The target is a DNA methylase from Lachnospiraceae, possibly just one domain of it.

Target sequence: MRKYKLISALAEETAKEVVRNEESWRRYLNTASRLYKYPFKEQLLIYAQRPDATACASIEIWNEKMHCWVNKGAKGIALIDEDSFSGLKYVFDISDVHKARKIGQFPNLWEMREEHMEAVISRLEKTYGDTDREAGFVGRIREIAGRIAEDCYKELTVLRTISQSITRCRLQP

Starting nanobody, numbered sequentially along the chain: QVQLQESGGGLVQPGGSLRLSCAASGSTEGLLIRGWYRQPPGKQREWVATILFRGSTLYADSVKGRFAISRDNAKNTVYLQMNDLKPEDTAVYYCNAGLVDDESWGQGTQVTVSS

Predicted starting complex, target first:
Amino acid sequence: MRKYKLISALAEETAKEVVRNEESWRRYLNTASRLYKYPFKEQLLIYAQRPDATACASIEIWNEKMHCWVNKGAKGIALIDEDSFSGLKYVFDISDVHKARKIGQFPNLWEMREEHMEAVISRLEKTYGDTDREAGFVGRIREIAGRIAEDCYKELTVLRTISQSITRCRLQP
Amino acid sequence: QVQLQESGGGLVQPGGSLRLSCAASGSTEGLLIRGWYRQPPGKQREWVATILFRGSTLYADSVKGRFAISRDNAKNTVYLQMNDLKPEDTAVYYCNAGLVDDESWGQGTQVTVSS
Repeated sequence: MRKYKLISALAEETAKEVVRNEESWRRYLNTASRLYKYPFKEQLLIYAQRPDATACASIEIWNEKMHCWVNKGAKGIALIDEDSFSGLKYVFDISDVHKARKIGQFPNLWEMREEHMEAVISRLEKTYGDTDREAGFVGRIREIAGRIAEDCYKELTVLRTISQSITRCRLQP
Repeated sequence: QVQLQESGGGLVQPGGSLRLSCAASGSTEGLLIRGWYRQPPGKQREWVATILFRGSTLYADSVKGRFAISRDNAKNTVYLQMNDLKPEDTAVYYCNAGLVDDESWGQGTQVTVSS
């Protein structure tokens, strides 16, 4: 079996786990909001392999653009890359690299905060209907997820839709 | 680092059954995948079965319906139940465990299916 099929199955398993309950949703959204620059499938795979990740990049990007070196013995995070021979590419979290002495720079990190949460909900409500304001962010996301699951196929569609809304809110200052 | 030890191999007649075990020790937390591979005589190592972190199982087409992978988390052990064994199942069976790009391997256990 190629590792590509293993990674695809891991993504499917993880999507099923994330939508299982509110606590699983919260853990996923905490990771995904930190990874807003990555496509949904990459966010999901990073979460599955390193839920505490904060910023990931290829070794080439760490070396050439950030002037950082991957620590000896660090373990890569496998992502789908349909254009490569193996079907996979590897990224490393910021916790697995160190700066070059004089010129290394770490990327700026962004986190979704309370002031961003209403914007995310408002975008989703335009498409999927109003939510109970007293349910809080996670409860309102769960209401919307339930509506999406009724309309289309479950786990990946739900997570993709919510991740896209997070990304759009980050890009709308 | 994870250390893996296979057991349960042996000689069996066609149609017979064996259960392989793969005990893990050392740094066993956070293992994402556990799997079985085999190397038939004179051939390259080939994938047999995988169990993922949350219990999903995957099988090679050649063993579907005959082999079953399972695990016991309390013992850090993964099993391969092999039923309806055939001469073409003769191989050294290796277990693996770890992350996608950093896997530990056992030394292997011989399975021979012969009259």

All structures and outcomes here are a model's predictions, not laboratory measurements.

The first step put glycine in place of the binder's Phe53, which only grazed the target's Glu13, and tryptophan in place of Asp102, which formed a salt bridge with the target's Lys75. The pair was predicted to be harmless but no help, so the starting design remained the running best. Trp102 lay against Lys75, perhaps making up in surface contact for the lost charge pairing.

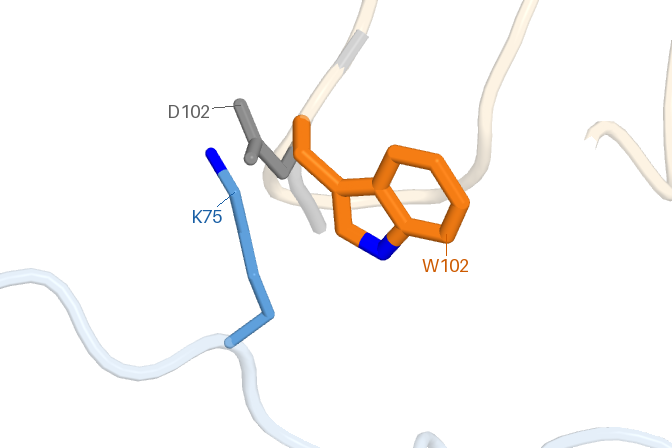
Tryptophan in place of Asp102 beside the target's Lys75, with the old side chain gray, the new one orange and target residues blue. Dashes in these pictures mark polar contacts in a single prediction; some don't hold up in repeat predictions, and the text doesn't count them.

Next came aspartate in place of Leu52, which rested on the target's helical Leu6, Ala9 and Glu13, and isoleucine in place of Val100, which touched the target's Ile7 and Ala78 and made a backbone hydrogen bond to Lys3. The modelled interface deteriorated sharply, leaving no reliable pose. An acid on a greasy patch beside a glutamate is the likelier culprit, though isoleucine's extra bulk may have contributed.

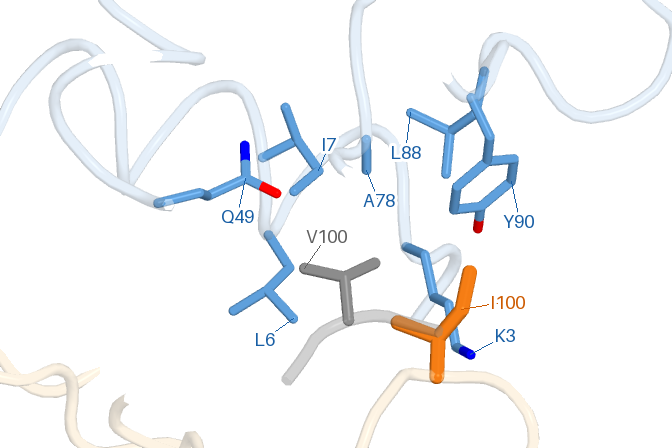
Isoleucine in place of Val100, overlaid on the earlier pose near the target's Lys3, Ile7 and Ala78.

The third step tried tyrosine in place of the same Leu52, with lysine in place of Glu103, the salt-bridge partner of the target's Lys3. The result was a large predicted loss, with no dependable placement of the binder. Tyrosine may have been too big, and Lys103 could have turned attraction into repulsion.

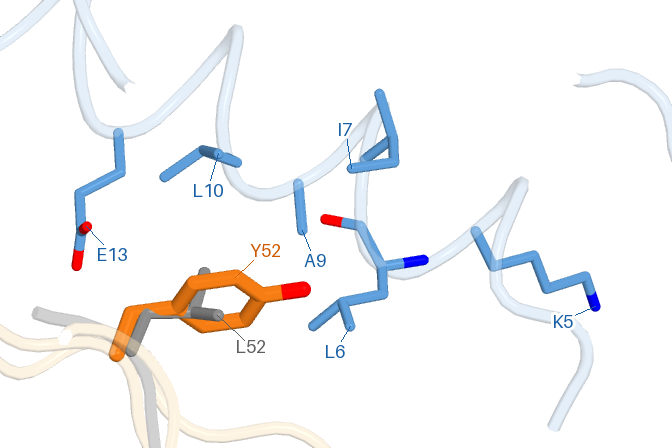
Tyrosine in place of Leu52, overlaid on the earlier pose near the target's Leu6, Ala9 and Glu13.

Asparagine then went in place of Arg54, and glycine in place of Leu99, which leaned on the target's Lys75. Arg54 had lain across the target's Glu13 and Glu17, with a backbone hydrogen bond to the former and a salt bridge to the latter. Predicted affinity was far lower, and the model could not settle on a complex. Both substitutions removed contact surface, so either could have been responsible.

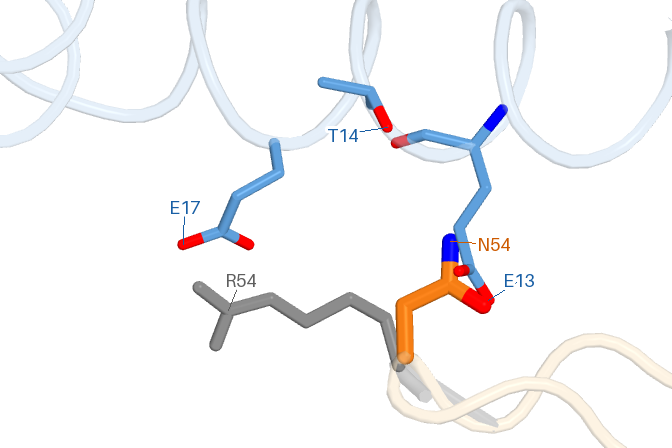
Asparagine in place of Arg54, overlaid on the earlier pose by the target's Glu13, Thr14 and Glu17.

The fifth step combined lysine in place of Ser56, which hydrogen-bonded to the target's Glu13 through both backbone and side chain, with glutamate in place of Val100, next to the target's Ile7 and Ala78. This was predicted to be very harmful, and no trustworthy pose emerged. Lysine might not reproduce serine's short-range bond, while glutamate brought charge to a partly nonpolar site.

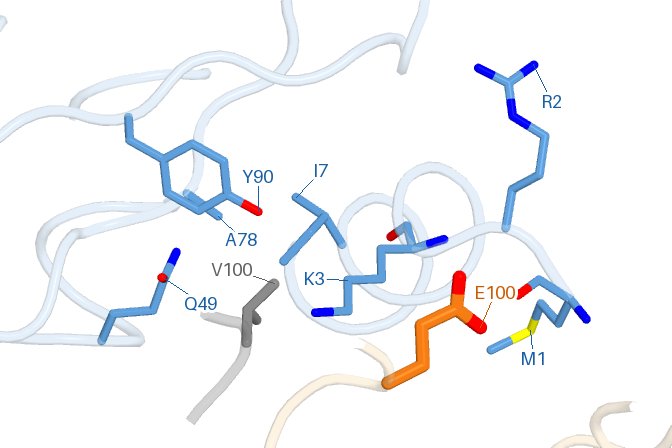
Glutamate in place of Val100, overlaid on the earlier pose near the target's Lys3, Ile7 and Ala78.

A single substitution followed: alanine in place of Leu58, which covered the target's Leu6 and Ala9. By the model, this variant was far less likely to bind, and its position was uncertain. Leucine's hydrophobic reach toward the helix apparently mattered.

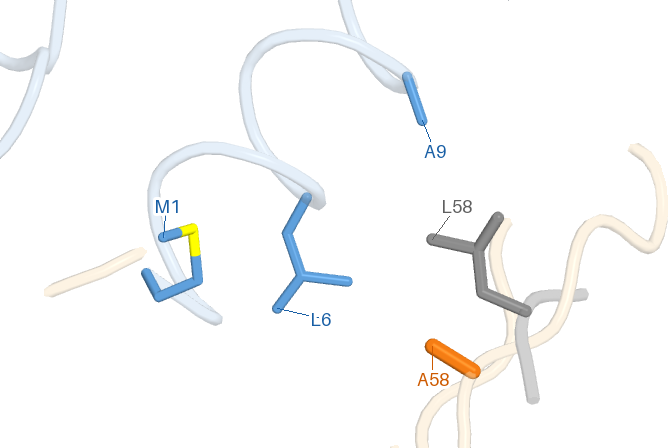
Alanine in place of Leu58, with the target's Met1, Leu6 and Ala9.

The seventh step put serine in place of Arg54, the residue spanning the target's Glu13 and Glu17. It brought a large predicted loss and no credible pose. Serine offers neither arginine's charge nor its long contact surface, and this result alone could not say which was missed.

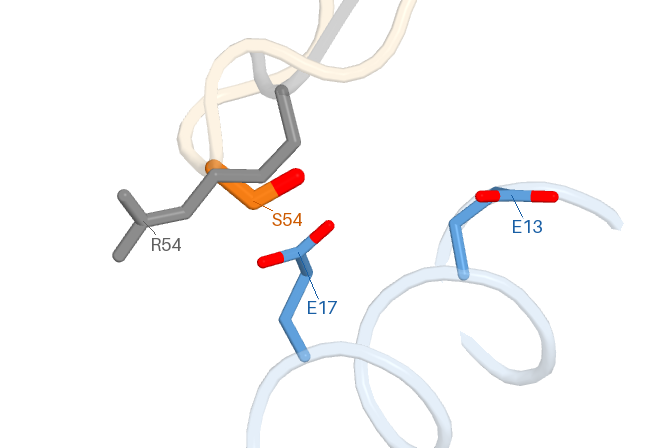
Serine in place of Arg54, with the target's Glu13 and Glu17.

Serine in place of Arg54 then appeared alongside leucine in place of Gly98, which had no consistent contact with the target. Again the modelled interface deteriorated badly, with no settled pose. Ser54 had done that unaided, so all that could be said of Leu98 was that it did not compensate.

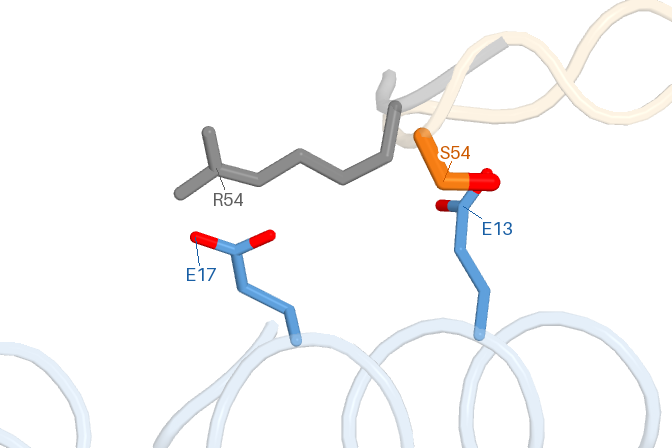
Serine in place of Arg54, overlaid on the earlier pose by the target's Glu13 and Glu17.

The ninth step placed arginine, on its own, in place of Leu52, over the target's Leu6, Ala9 and Glu13. Predicted affinity was much lower, and the binder found no convincing position. Even with a glutamate nearby, a positive charge did not serve. With the aspartate and tyrosine variants, this suggested a site suited to a moderately sized hydrophobic residue.

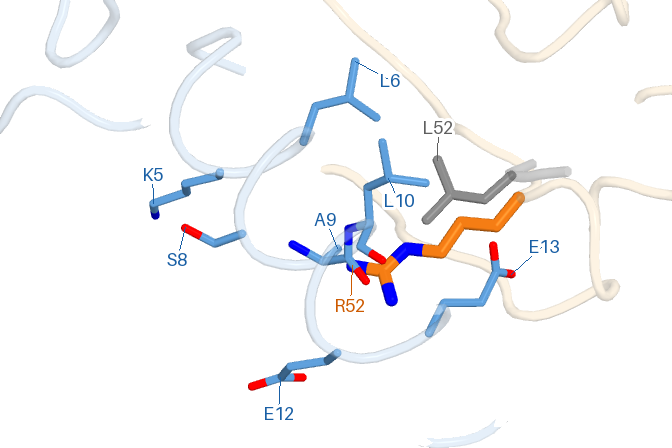
Arginine in place of Leu52, overlaid on the earlier pose near the target's Leu6, Ala9 and Glu13.

Phenylalanine next went in place of both Ile33, which touched the target's Leu6, and Arg54, the partner of its Glu17. This was a predicted gain, and the variant became the running best. Phe33 still met Leu6, while Phe54 kept the backbone bond to Glu13 and spread over Glu13, Thr14 and Glu17. The binder's Tyr37 and Thr50 also reached the target's Met1, although Leu52 left Leu6. The salt bridge was thus dispensable here, suggesting that position 54 mainly needed to cover the helix, but neither phenylalanine could be credited separately.

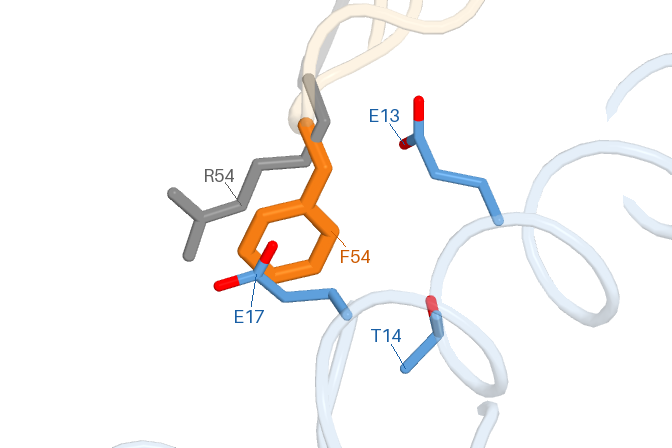
Phenylalanine in place of Arg54, with the target's Glu13, Thr14 and Glu17.

On that design, threonine went in place of the helix-covering Phe54, and tyrosine in place of Asp101, which now formed a salt bridge with the target's Lys3 and a hydrogen bond with its Tyr90. The pair was predicted to be very harmful. The binder shifted, with Thr54 reaching only Glu13 and Tyr101 lying against the target's Lys75 and Gly76. Reduced helix coverage and the loss of aspartate's polar links were both plausible causes.

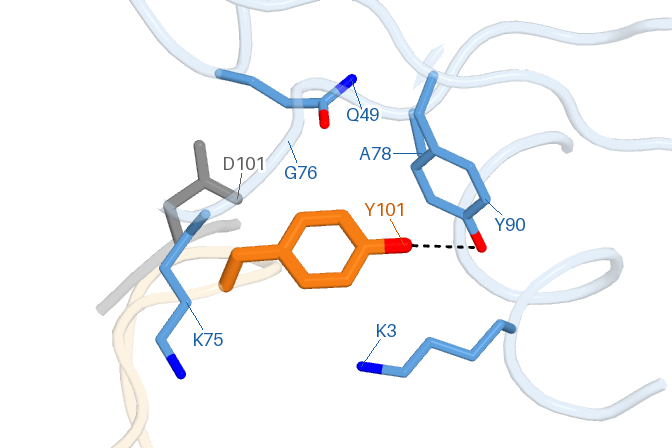
Tyrosine in place of Asp101 near the target's Lys3, Lys75, Gly76 and Tyr90, with the old binder overlaid on the new pose.

The twelfth step put lysine in place of Leu99, still against the target's Lys75, and serine in place of Val100, now nestled among its Lys3, Ile7, Ala78 and Tyr90. The modelled interface improved, and both substitutions joined the running best. The backbones of Lys99 and Ser100 each hydrogen-bonded to Lys3, and the serine hydroxyl bonded to the backbone of the target's Gly76. These directional bonds may have outweighed the lost hydrophobic contact, though the two substitutions' shares were not separable.

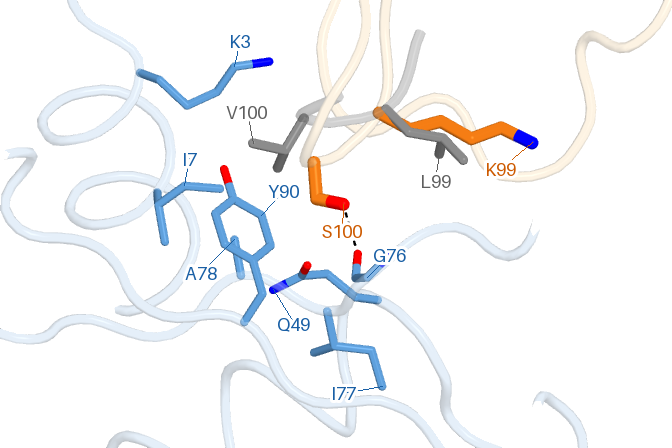
Serine in place of Val100 and lysine in place of Leu99, near the target's Lys3, Gly76 and Ala78.

Then came alanine alone in place of Phe54, the ring over the target's Glu13, Thr14 and Glu17. The model judged this variant less likely to bind. Ala54 kept the backbone bond and touched both glutamates, but missed Thr14. The binder's Phe53 moved onto the helix, which may have cushioned the loss without replacing the original ring.

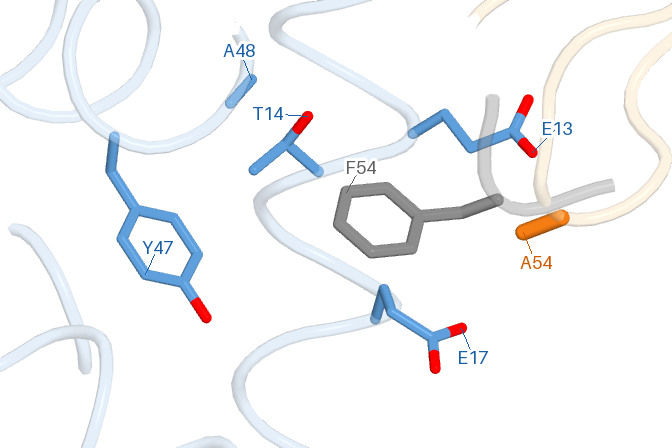
Alanine in place of Phe54, with the target's Glu13, Thr14 and Glu17.

The fourteenth step paired glutamate in place of Phe33, on the target's Leu6, with tyrosine in place of Leu58, which by now touched its Met1. A large predicted loss followed, with no reliable pose. A charge against leucine would probably be costly, and tyrosine may also have crowded the start of the target chain.

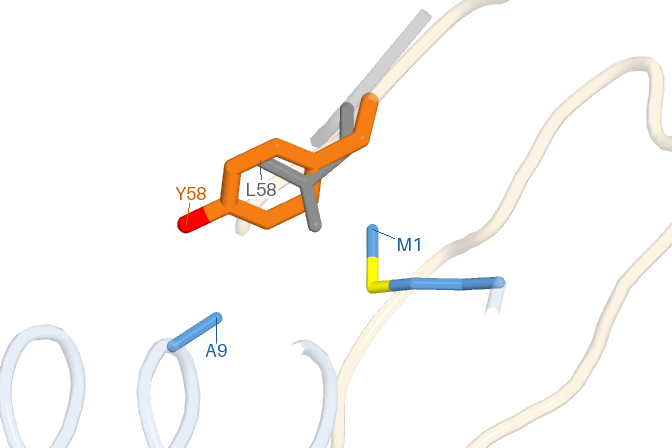
Tyrosine in place of Leu58, with the target's Met1 and Ala9.

Lysine was then tried in place of Phe53, whose only steady contact was a backbone hydrogen bond to the target's Glu13. Predicted affinity was higher, making this the running best. Lys53 kept that bond and added one to the backbone of the target's Ala48. Its long, flexible side chain seemed to reach a polar partner that phenylalanine could not use.

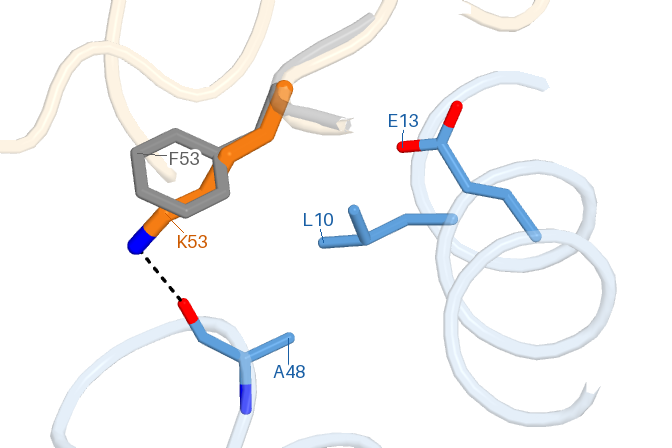
Lysine in place of Phe53, with the target's Leu10, Glu13 and Ala48.

The sixteenth step introduced arginine in place of Phe33, against the target's Leu6, and tyrosine in place of Gly55, whose backbone bonded to its Glu13. The modelled interface deteriorated greatly. Arg33 still touched Leu6, but Tyr55 scarcely met Glu13, and the binder's Asp102 lost its salt bridge to Lys75. Glycine may permit a turn that tyrosine strains, and arginine is probably a poor partner for leucine.

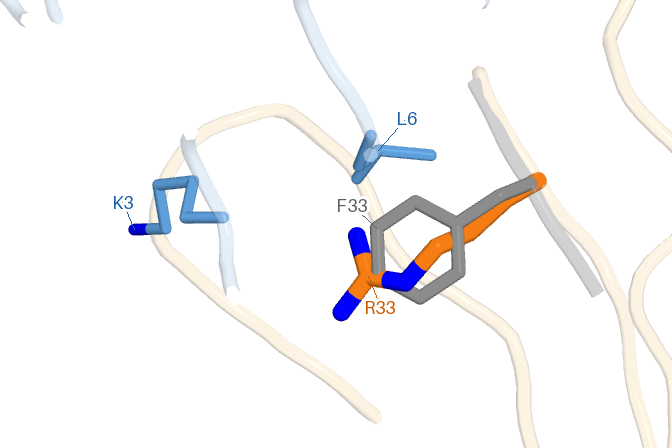
Arginine in place of Phe33, with the target's Lys3 and Leu6.

Serine then went in place of Phe54, on the target's helix, and valine in place of Ser100, which bonded to its Lys3 and Gly76. Together they were predicted to be very harmful. Ser54 retained only a hydrogen bond to Glu13, and Val100 touched Lys3 and Ile7 without either of serine's bonds. The binder's Leu32 also came away from the target's Leu10 and Gln49. Both ends of the interface had probably loosened.

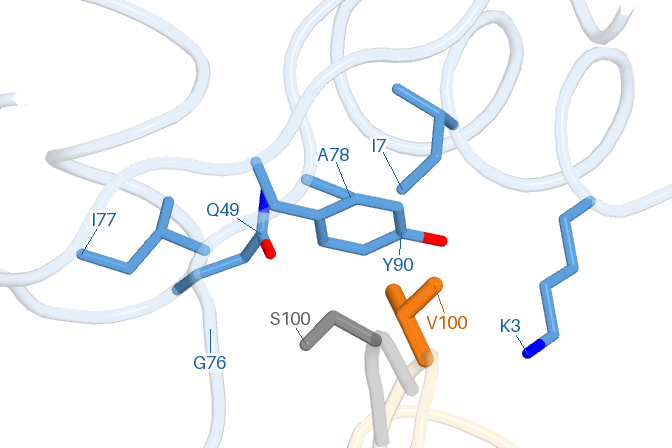
Valine in place of Ser100, near the target's Lys3, Ile7 and Gly76.

The best design overall came from the fifteenth step. It carried Phe33, Lys53, Phe54, Lys99 and Ser100, and its confidently modelled interface was a large predicted gain over the start.

Final sequence: QVQLQESGGGLVQPGGSLRLSCAASGSTEGLLFRGWYRQPPGKQREWVATILKFGSTLYADSVKGRFAISRDNAKNTVYLQMNDLKPEDTAVYYCNAGKSDDESWGQGTQVTVSS

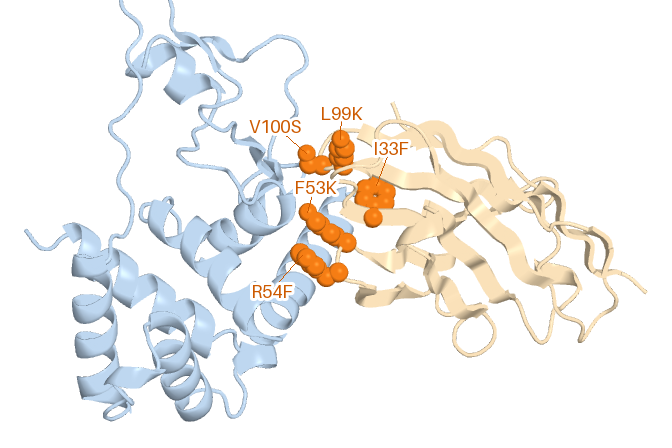
The final complex, with the target pale blue, the binder pale orange and the side chains that differ from the start shown as orange spheres.

The predictions favored a binder that gripped the target's Glu13 through the backbone of CDR2 residues 53 to 56 and the hydroxyl of Ser56, with glycine retained at 55. Around that anchor, they favored a broad side chain at 54, best as phenylalanine, and lysine at 53 reaching the target's Ala48. The nonpolar surface at the target's Met1, Leu6, Ala9 and Leu10 was best served by leucines at 32, 52 and 58 and phenylalanine at 33, with framework Tyr37 and Trp47 meeting Met1. In CDR3, the preferred set was polar: Lys99, Ser100, Asp101 and Asp102 engaging the target's Lys3, Lys75 and Gly76.

The clearest things to avoid, by the model, were a small residue at 54, alanine at 58 and arginine at 52. Charge at 33, aspartate or tyrosine at 52, and tyrosine at 55, 58 or 101 also looked unfavorable, though those appeared only alongside other substitutions.